Biochemist: Our target is a DUF3310 domain-containing protein, and the sequence we have may be just one domain of it.
Target sequence: MSALDTQVAGGHYKSLKIQPIEYIHANSIPFAEGSVIKYVTRWRDKGGLADLEKAKHFLELLIELEQRARGLE
The starting binder is a nanobody of 122 residues.
Starting binder sequence: QVQLVESGGGLVQAGGSLRLSCAASGSISSIDSLGWYRQAPGKQRELVAVIIGEDGTLYADSVEGRSTISSDNAKNTVYLQLSSLKPEDTAVYYCNAREIKDADTGEVEYYWGQGTQVTVSS

Here is the predicted structure of the unmutated complex.
């Protein structure tokens, strides 16, 4: 089994019609939002709760930045 | 435990520049976010810039284009370069770190430095 197949890249690809990286790039999704999509898509198969905490952290930072921008205006 | 020590603050004239440093020490292998907040008199502490994961960065709109956050992993140090400084940038600047303490439970902890004063005169 190749390194790609061993890392379940092929299996993950076969179970999804669109891989997260393809969706993110096709729509020019910014780094933080793209990271949320990546972690929410993969967490059950990879990082578990740690991946959800990473996605949560990105969401908290995005909310904080948006709230500050509106409050300063 | 993680310990954060800020330095590089001071008095600078408007239009000037400063580089802030945050040296991290202790059990730093589980840190997944390291960055800077600031607190001006009478205001809430706000995010300035942060490095997340492997070189991803986010900036507050108020400093975007005028700041650069960077790291030196050999020194376990994060830098915030501020330029085109305005009186509104006057604040205590705090280094902040986030640790995922337990990957299985998702337990996290946050650490703060004691702060370094930046004062921008007109």
Both chains are numbered sequentially from their first residue, not by an antibody scheme. Where does the binder sit?

Structural biologist: Mostly on target helices. Keep in mind that every structure and binding effect we discuss is computed; nothing here has been measured. Binder Ile52 and Leu58, both in CDR2, cover a greasy patch that includes target Phe31, Ala32, Phe58, Leu61 and Leu65. In CDR3, Arg98 pairs with target Glu53, and Ile100 rests on Ala50 and Lys54. Framework residues Tyr37, Glu46 and Leu47 reach target Glu64, Arg68 and Leu65.

Biochemist: Before I put I52M/G56F on the order sheet, tell me: is it predicted to hurt binding to the target?

Structural biologist: Yes, predicted binding suffers badly, and the parent sequence stays as it is. In the parent, Ile52 packs against target Phe58 and Leu61, while Gly56 only grazes Phe31. The variant can't be placed with confidence, so its new contacts can't be read. Phe56 is far bulkier than glycine and may crowd the site, but that is an inference, and the two edits can't be separated.

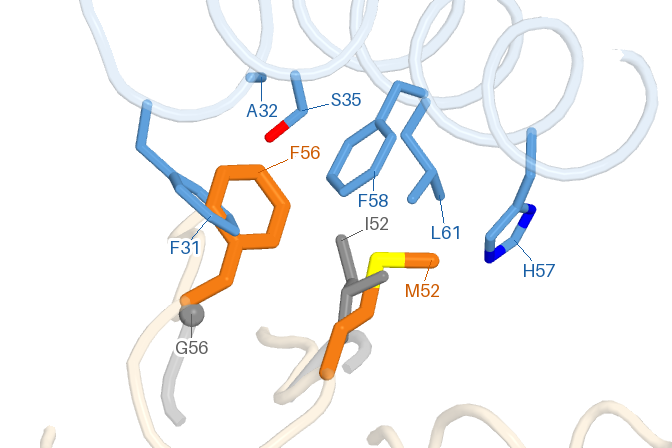
I52M/G56F laid onto the earlier pose, with old side chains gray, new ones orange, and target residues including Phe31, Phe58 and Leu61 blue. Only one of the repeated predictions is pictured each time, with dashes for its possible hydrogen bonds; the text goes by what most predictions agree on, which may be fewer bonds.

Biochemist: True or false: I52F/E54D would boost the binder's predicted affinity for the target.

Structural biologist: True, predicted affinity goes up, and this variant becomes the parent sequence. Phe52 keeps the contacts with target Phe58 and Leu61 and adds Phe31 and His57. Residue 54, also in CDR2, has no lasting contact as Glu or as Asp. Ser33 loses its hydrogen bond to His57. The larger aromatic ring probably suits this greasy patch, though no variant tests it alone.

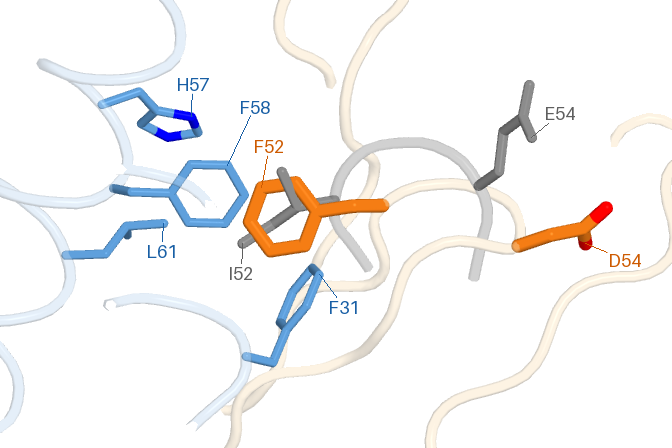
I52F/E54D beside target residues Phe31, His57, Phe58 and Leu61.

Biochemist: For predicted binding to the target, is the R98Y/I100D variant an upgrade or a downgrade?

Structural biologist: A large downgrade, by prediction, so the parent sequence stands. Arg98 makes a salt bridge with target Glu53, hydrogen-bonds to that residue's backbone and packs on His57. Ile100 packs on Ala50 and Lys54. With both replaced, the model finds no trustworthy placement. A likely factor is that tyrosine can't supply the positive charge facing Glu53, but Asp100 may share the blame.

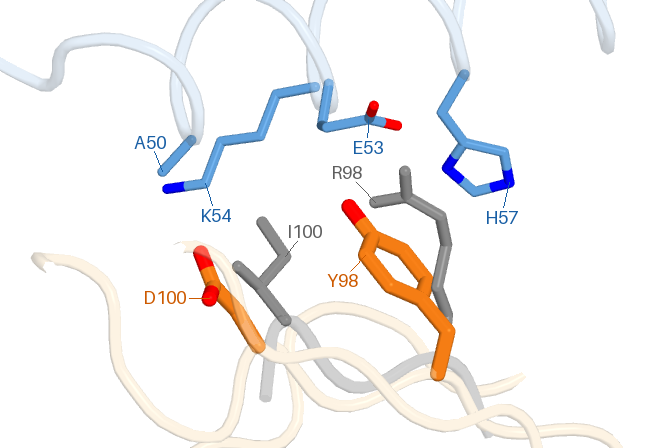
R98Y/I100D laid onto the earlier pose, near target residues Ala50, Glu53, Lys54 and His57.

Biochemist: Does A103F/D104P make the binder–target association less stable in the predictions?

Structural biologist: Yes, the association is predicted to be less stable, so the parent sequence is kept. These are CDR3 positions: Ala103 brushes target Gly47, Leu49 and Ala50, and Asp104 brushes Leu49. Phe103 and Pro104 hold no lasting contact at all. Perhaps the bulk of Phe103 doesn't fit where a small alanine does.

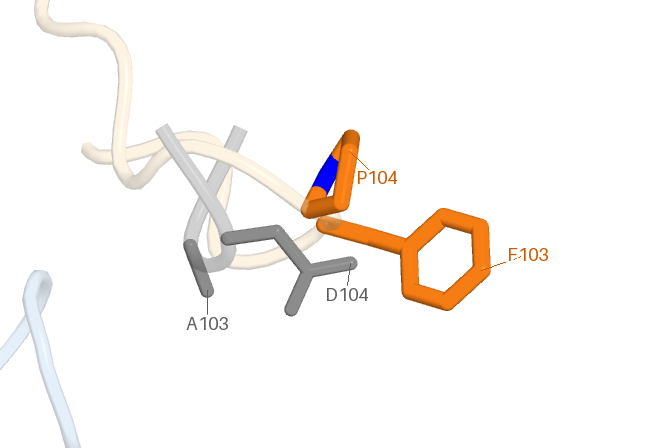
A103F/D104P with the old binder laid onto the new pose; no target residue is close enough to be drawn.

Biochemist: Before F52W/R98H goes on the order sheet: is it expected to hurt binding?

Structural biologist: Yes, predicted binding drops sharply, and the parent sequence remains. Phe52 packs on target Phe31, His57, Phe58 and Leu61, and Arg98 still engages Glu53 and His57. The variant has no reliable pose. Histidine is shorter than arginine and often uncharged, so it is probably a weaker partner for Glu53. How much Trp52 contributes is unknown.

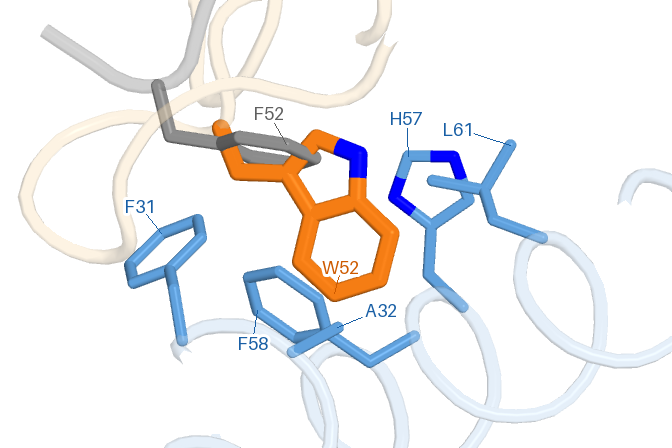
F52W from this variant, laid onto the earlier pose near target residues Phe31, Ala32, His57, Phe58 and Leu61.

Biochemist: True or false: S33G/A103Y would boost the predicted affinity.

Structural biologist: False; predicted affinity goes down, and the parent sequence is unchanged. In CDR1, Ser33 only skims target His57, and Gly33 gives up even that. Tyr103 does pack on Ala50, and Leu58 picks up Phe31. Those added contacts don't explain the decline, so the cause stays open.

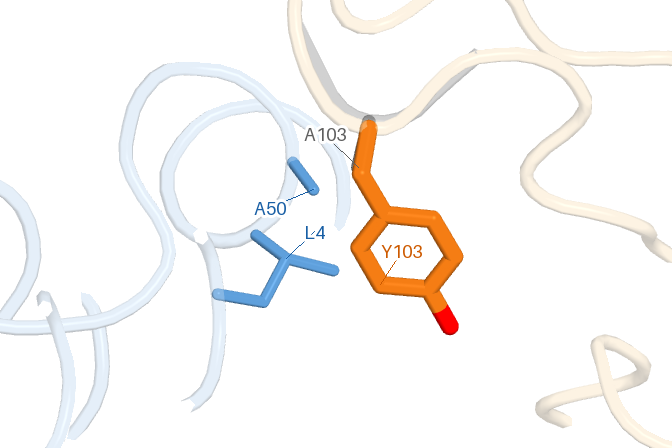
A103Y from this variant, with target residues Leu4 and Ala50.

Biochemist: Is D55R/T105L a predicted upgrade or downgrade for binding?

Structural biologist: A large downgrade in the predictions, so the parent sequence holds. Asp55 in CDR2 packs on target Phe31, and Thr105 in CDR3 lightly touches Leu49. The variant yields no dependable pose. Arg55 reverses a charge and adds length, which may be poorly tolerated there, but Leu105 could matter just as much.

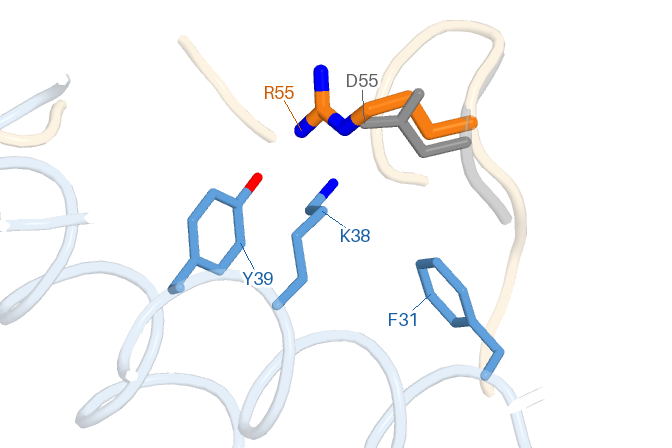
D55R from this variant, laid onto the earlier pose near target residues Phe31, Lys38 and Tyr39.

Biochemist: Does S33W/F52V make the modelled association less stable?

Structural biologist: Yes, much less stable by prediction, and the parent sequence stays. Ser33 lies lightly against target His57, while Phe52 spans Phe31, His57, Phe58 and Leu61. No confident placement survives the pair of edits. Trp33 is far larger than serine and may not fit, though Val52 also gives up an aromatic ring.

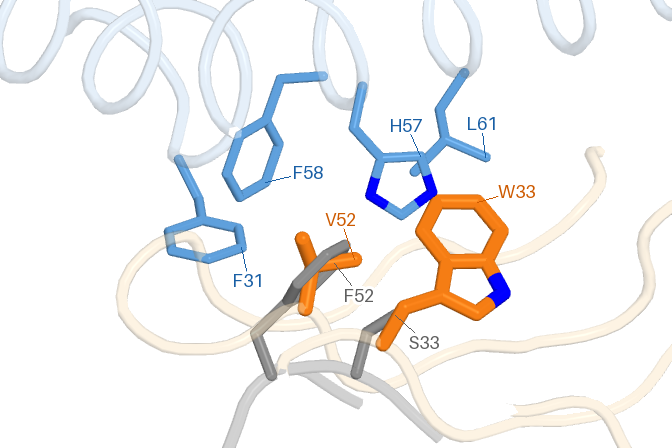
S33W/F52V laid onto the earlier pose, near target residues Phe31, His57, Phe58 and Leu61.

Biochemist: Next is T105S/Y110F. Is it predicted to hurt binding?

Structural biologist: Yes, predicted binding suffers, so the parent sequence is retained. Both positions are in CDR3. Ser105 touches target Leu49 as faintly as Thr105 did. Tyr110 grazes His57 and Glu60, whereas Phe110 packs on His57. Elsewhere, Arg98 trades its hydrogen bond to the Glu53 backbone for one to His57 and packs on Lys54, Phe52 leaves His57, and Leu58 leaves Leu65. The lost greasy packing by Leu58 may outweigh the gains.

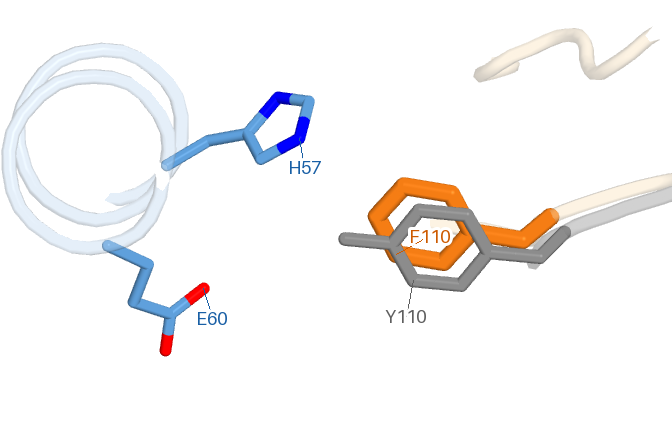
Y110F from this variant, with target residues His57 and Glu60.

Biochemist: True or false: G106V/Y110N would boost the predicted affinity.

Structural biologist: False; predicted affinity stays level, and the parent sequence isn't replaced. Val106 packs on target Leu49 and Glu53, which Gly106 merely grazes. Asn110 loses Tyr110's light touch on His57 and Glu60. Asp32 now packs on Lys54 and Leu58 on Phe31, but Arg98 loses its hydrogen bond to the Glu53 backbone. Gains and losses plausibly cancel.

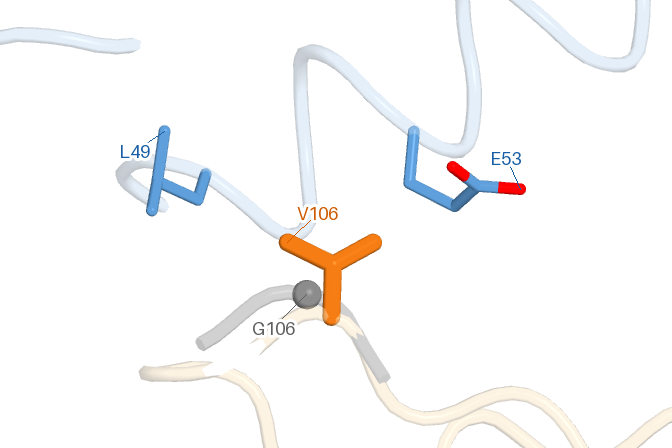
G106V from this variant, with target residues Leu49 and Glu53.

Biochemist: For predicted binding, is S30D/I31M an upgrade or a downgrade?

Structural biologist: An upgrade, by prediction, and it becomes the new parent sequence. Yet neither CDR1 position has a lasting target contact before or after. Ser33 regains its hydrogen bond to target His57, while Phe52 stops packing on that same residue. The contacts offer no clear reason for the gain, and the two edits are never tested apart.

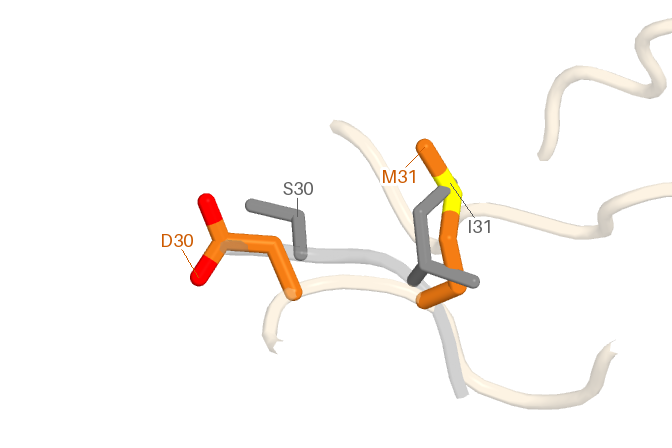
S30D/I31M, where no target residue is close enough to be drawn.

Biochemist: Does F52P/T57R make the predicted association less stable?

Structural biologist: No, predicted stability is about the same, so the parent sequence stays. Pro52 packs on target Phe31, Phe58 and Leu61, just as Phe52 does in this parent. Arg57, also in CDR2, brushes Phe31 as Thr57 did. Ser33 adds packing on His57, Tyr37 hydrogen-bonds to Glu64, and Asp54 replaces Asp55 against Phe31. Proline is also nonpolar, which may be why the patch stays covered.

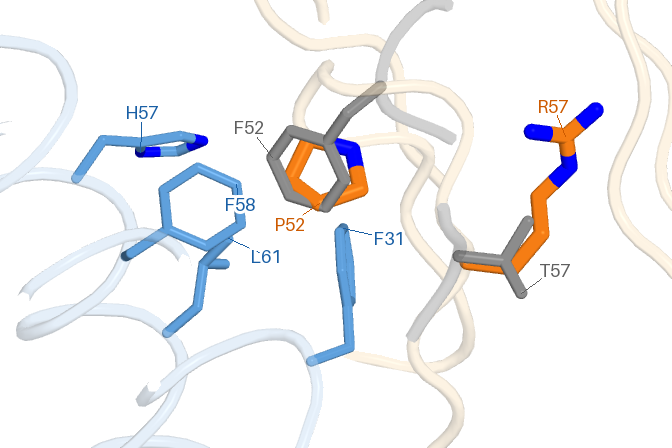
F52P/T57R beside target residues Phe31, His57, Phe58 and Leu61.

Biochemist: Before L58K/I100P goes on the order sheet, does the model say it hurts binding?

Structural biologist: Yes, severely, as predicted, and the parent sequence is kept. Leu58 packs on target Ala32, Leu61 and Leu65, and Ile100 on Ala50 and Lys54. The variant has no credible pose. Lys58 would bring a charge into greasy surroundings, a probable penalty, but Pro100 can't be cleared.

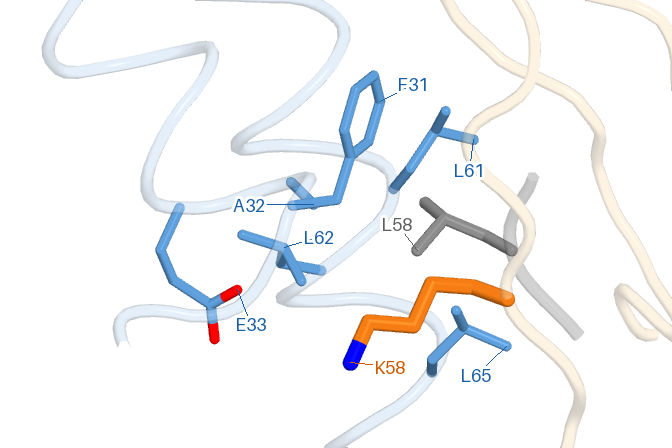
L58K from this variant, near target residues Phe31, Ala32, Glu33, Leu61, Leu62 and Leu65.

Biochemist: True or false: S33I/G106D would boost the predicted affinity.

Structural biologist: False; predicted affinity falls a long way, and the parent sequence stands. Ser33 hydrogen-bonds to target His57, and Gly106 skims Leu49 and Glu53. The new placement is too uncertain to read. Asp106 would put a negative charge near Glu53, which may repel it, while Ile33 can't replace serine's side-chain hydrogen bond.

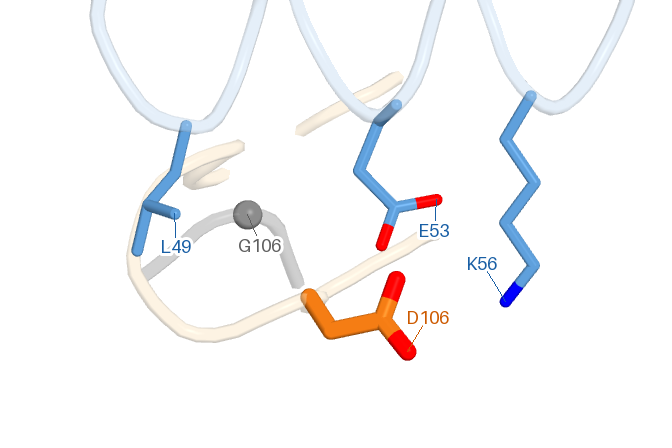
G106D from this variant, laid onto the earlier pose near target residues Leu49, Glu53 and Lys56.

Biochemist: Is A103W/G106H a predicted upgrade or downgrade?

Structural biologist: A downgrade in the predictions, so the parent sequence remains. Trp103 loses the faint touches Ala103 makes on target Gly47, Leu49 and Ala50. His106 packs on Leu49. Away from the edits, Glu46 loses its salt bridge with Arg68, and that lost charge pairing may contribute.

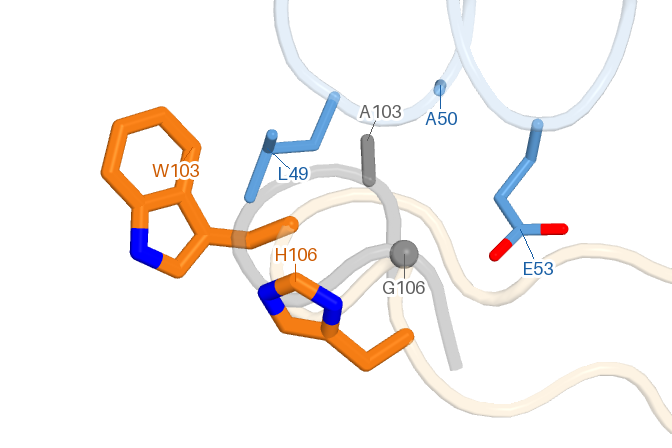
A103W/G106H with target residues Leu49, Ala50 and Glu53.

Biochemist: Does D32Q/L58P make the modelled association less stable?

Structural biologist: Yes, far less stable by prediction, and the parent sequence doesn't change. Asp32 in CDR1 brushes target Lys54 and His57, while Leu58 packs on Ala32, Leu61 and Leu65. No confident pose emerges. Proline is smaller than leucine and may fill the greasy patch poorly, though Gln32 also removes a negative charge near Lys54.

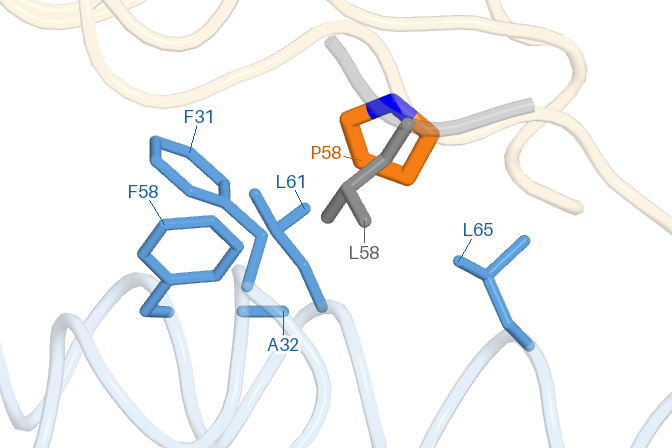
L58P from this variant, near target residues Phe31, Ala32, Phe58, Leu61 and Leu65.

Biochemist: What about F52V/A103F: is binding expected to suffer?

Structural biologist: Yes, predicted binding weakens, and the parent sequence is retained. Val52 still packs on target Phe31, Phe58 and Leu61, and Phe103 packs on Ala50. Ser33 packs on His57 and Tyr37 hydrogen-bonds to Glu64, while Asp55 leaves Phe31. That list doesn't account for the drop.

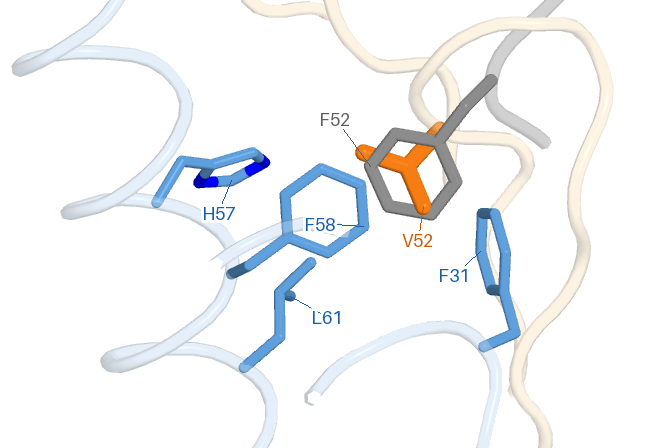
F52V from this variant, near target residues Phe31, His57, Phe58 and Leu61.

Biochemist: True or false: K101P/A103R would boost the predicted affinity.

Structural biologist: True, predicted affinity goes up, and this variant becomes the parent sequence. Lys101 in CDR3 had no lasting contact; Pro101 packs on target Ala50, Glu53 and Lys54. Arg103 packs on Gly47, its side chain hydrogen-bonds to the Lys46 backbone, and its own backbone bonds with that of Leu49. Asp32 now packs on Lys54 and Phe52 on His57. In exchange, Ser33 loses its hydrogen bond to His57, Arg98 its salt bridge with Glu53, and Ile100 its packing on Ala50. The new contacts probably outweigh those losses, with credit shared between the edits.

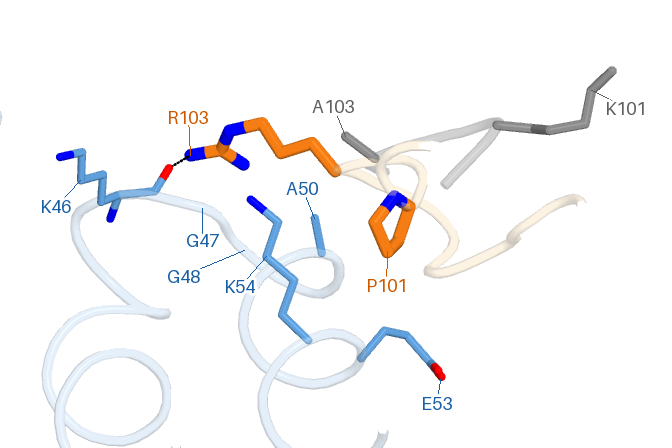
K101P/A103R with target residues Lys46, Gly47, Gly48, Ala50, Glu53 and Lys54.

Biochemist: Which sequence is the overall best?

Structural biologist: This one, which combines I52F/E54D, S30D/I31M and K101P/A103R. It is predicted to bind far better than the start, with moderate confidence in its interface.
Final binder sequence: QVQLVESGGGLVQAGGSLRLSCAASGSISDMDSLGWYRQAPGKQRELVAVIFGDDGTLYADSVEGRSTISSDNAKNTVYLQLSSLKPEDTAVYYCNAREIPDRDTGEVEYYWGQGTQVTVSS

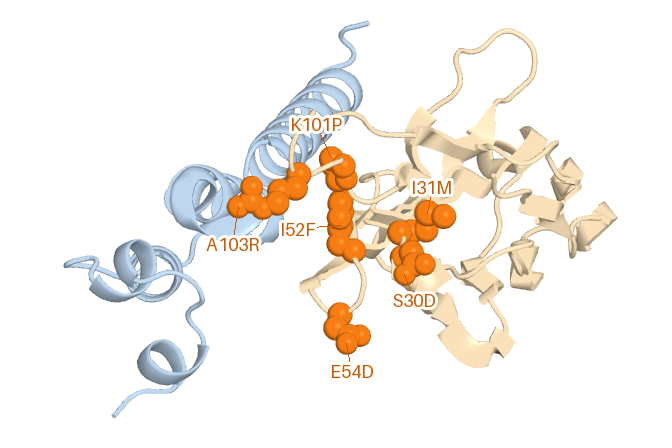
The whole final complex, target pale blue and binder pale orange, with side chains that differ from the start as orange spheres.

Biochemist: So what does this target want from a binder?

Structural biologist: The predictions favor a nonpolar CDR2 over target Phe31, Ala32, Phe58, Leu61 and Leu65. Leucine at 58 looks worth keeping, since both variants that replace it, with Lys or Pro, do far worse. At 52, Phe comes with a gain and Pro holds level, while Met, Trp and Val appear only in weaker variants, always with a second edit.

In CDR3, keep Arg98 by Glu53: Tyr and His both accompany large predicted losses, even though the best design keeps only the backbone hydrogen bond there, not the salt bridge. Position 103 favors a long, polar arginine near Lys46, Gly47 and Leu49; Phe, Tyr and Trp all sit in poorer variants. Pro101 suits Ala50, Glu53 and Lys54, at least together with Arg103. At 106, Val is tolerated, while Asp, close to Glu53, looks risky.

In CDR1, keep Ser33 small but not bare, as Gly, Trp and Ile all accompany losses, and keep Asp32 near Lys54. The framework contacts to Glu64, Leu65 and Arg68 are worth preserving too. Since every variant pairs two edits, treat each of these preferences as a lead to test singly.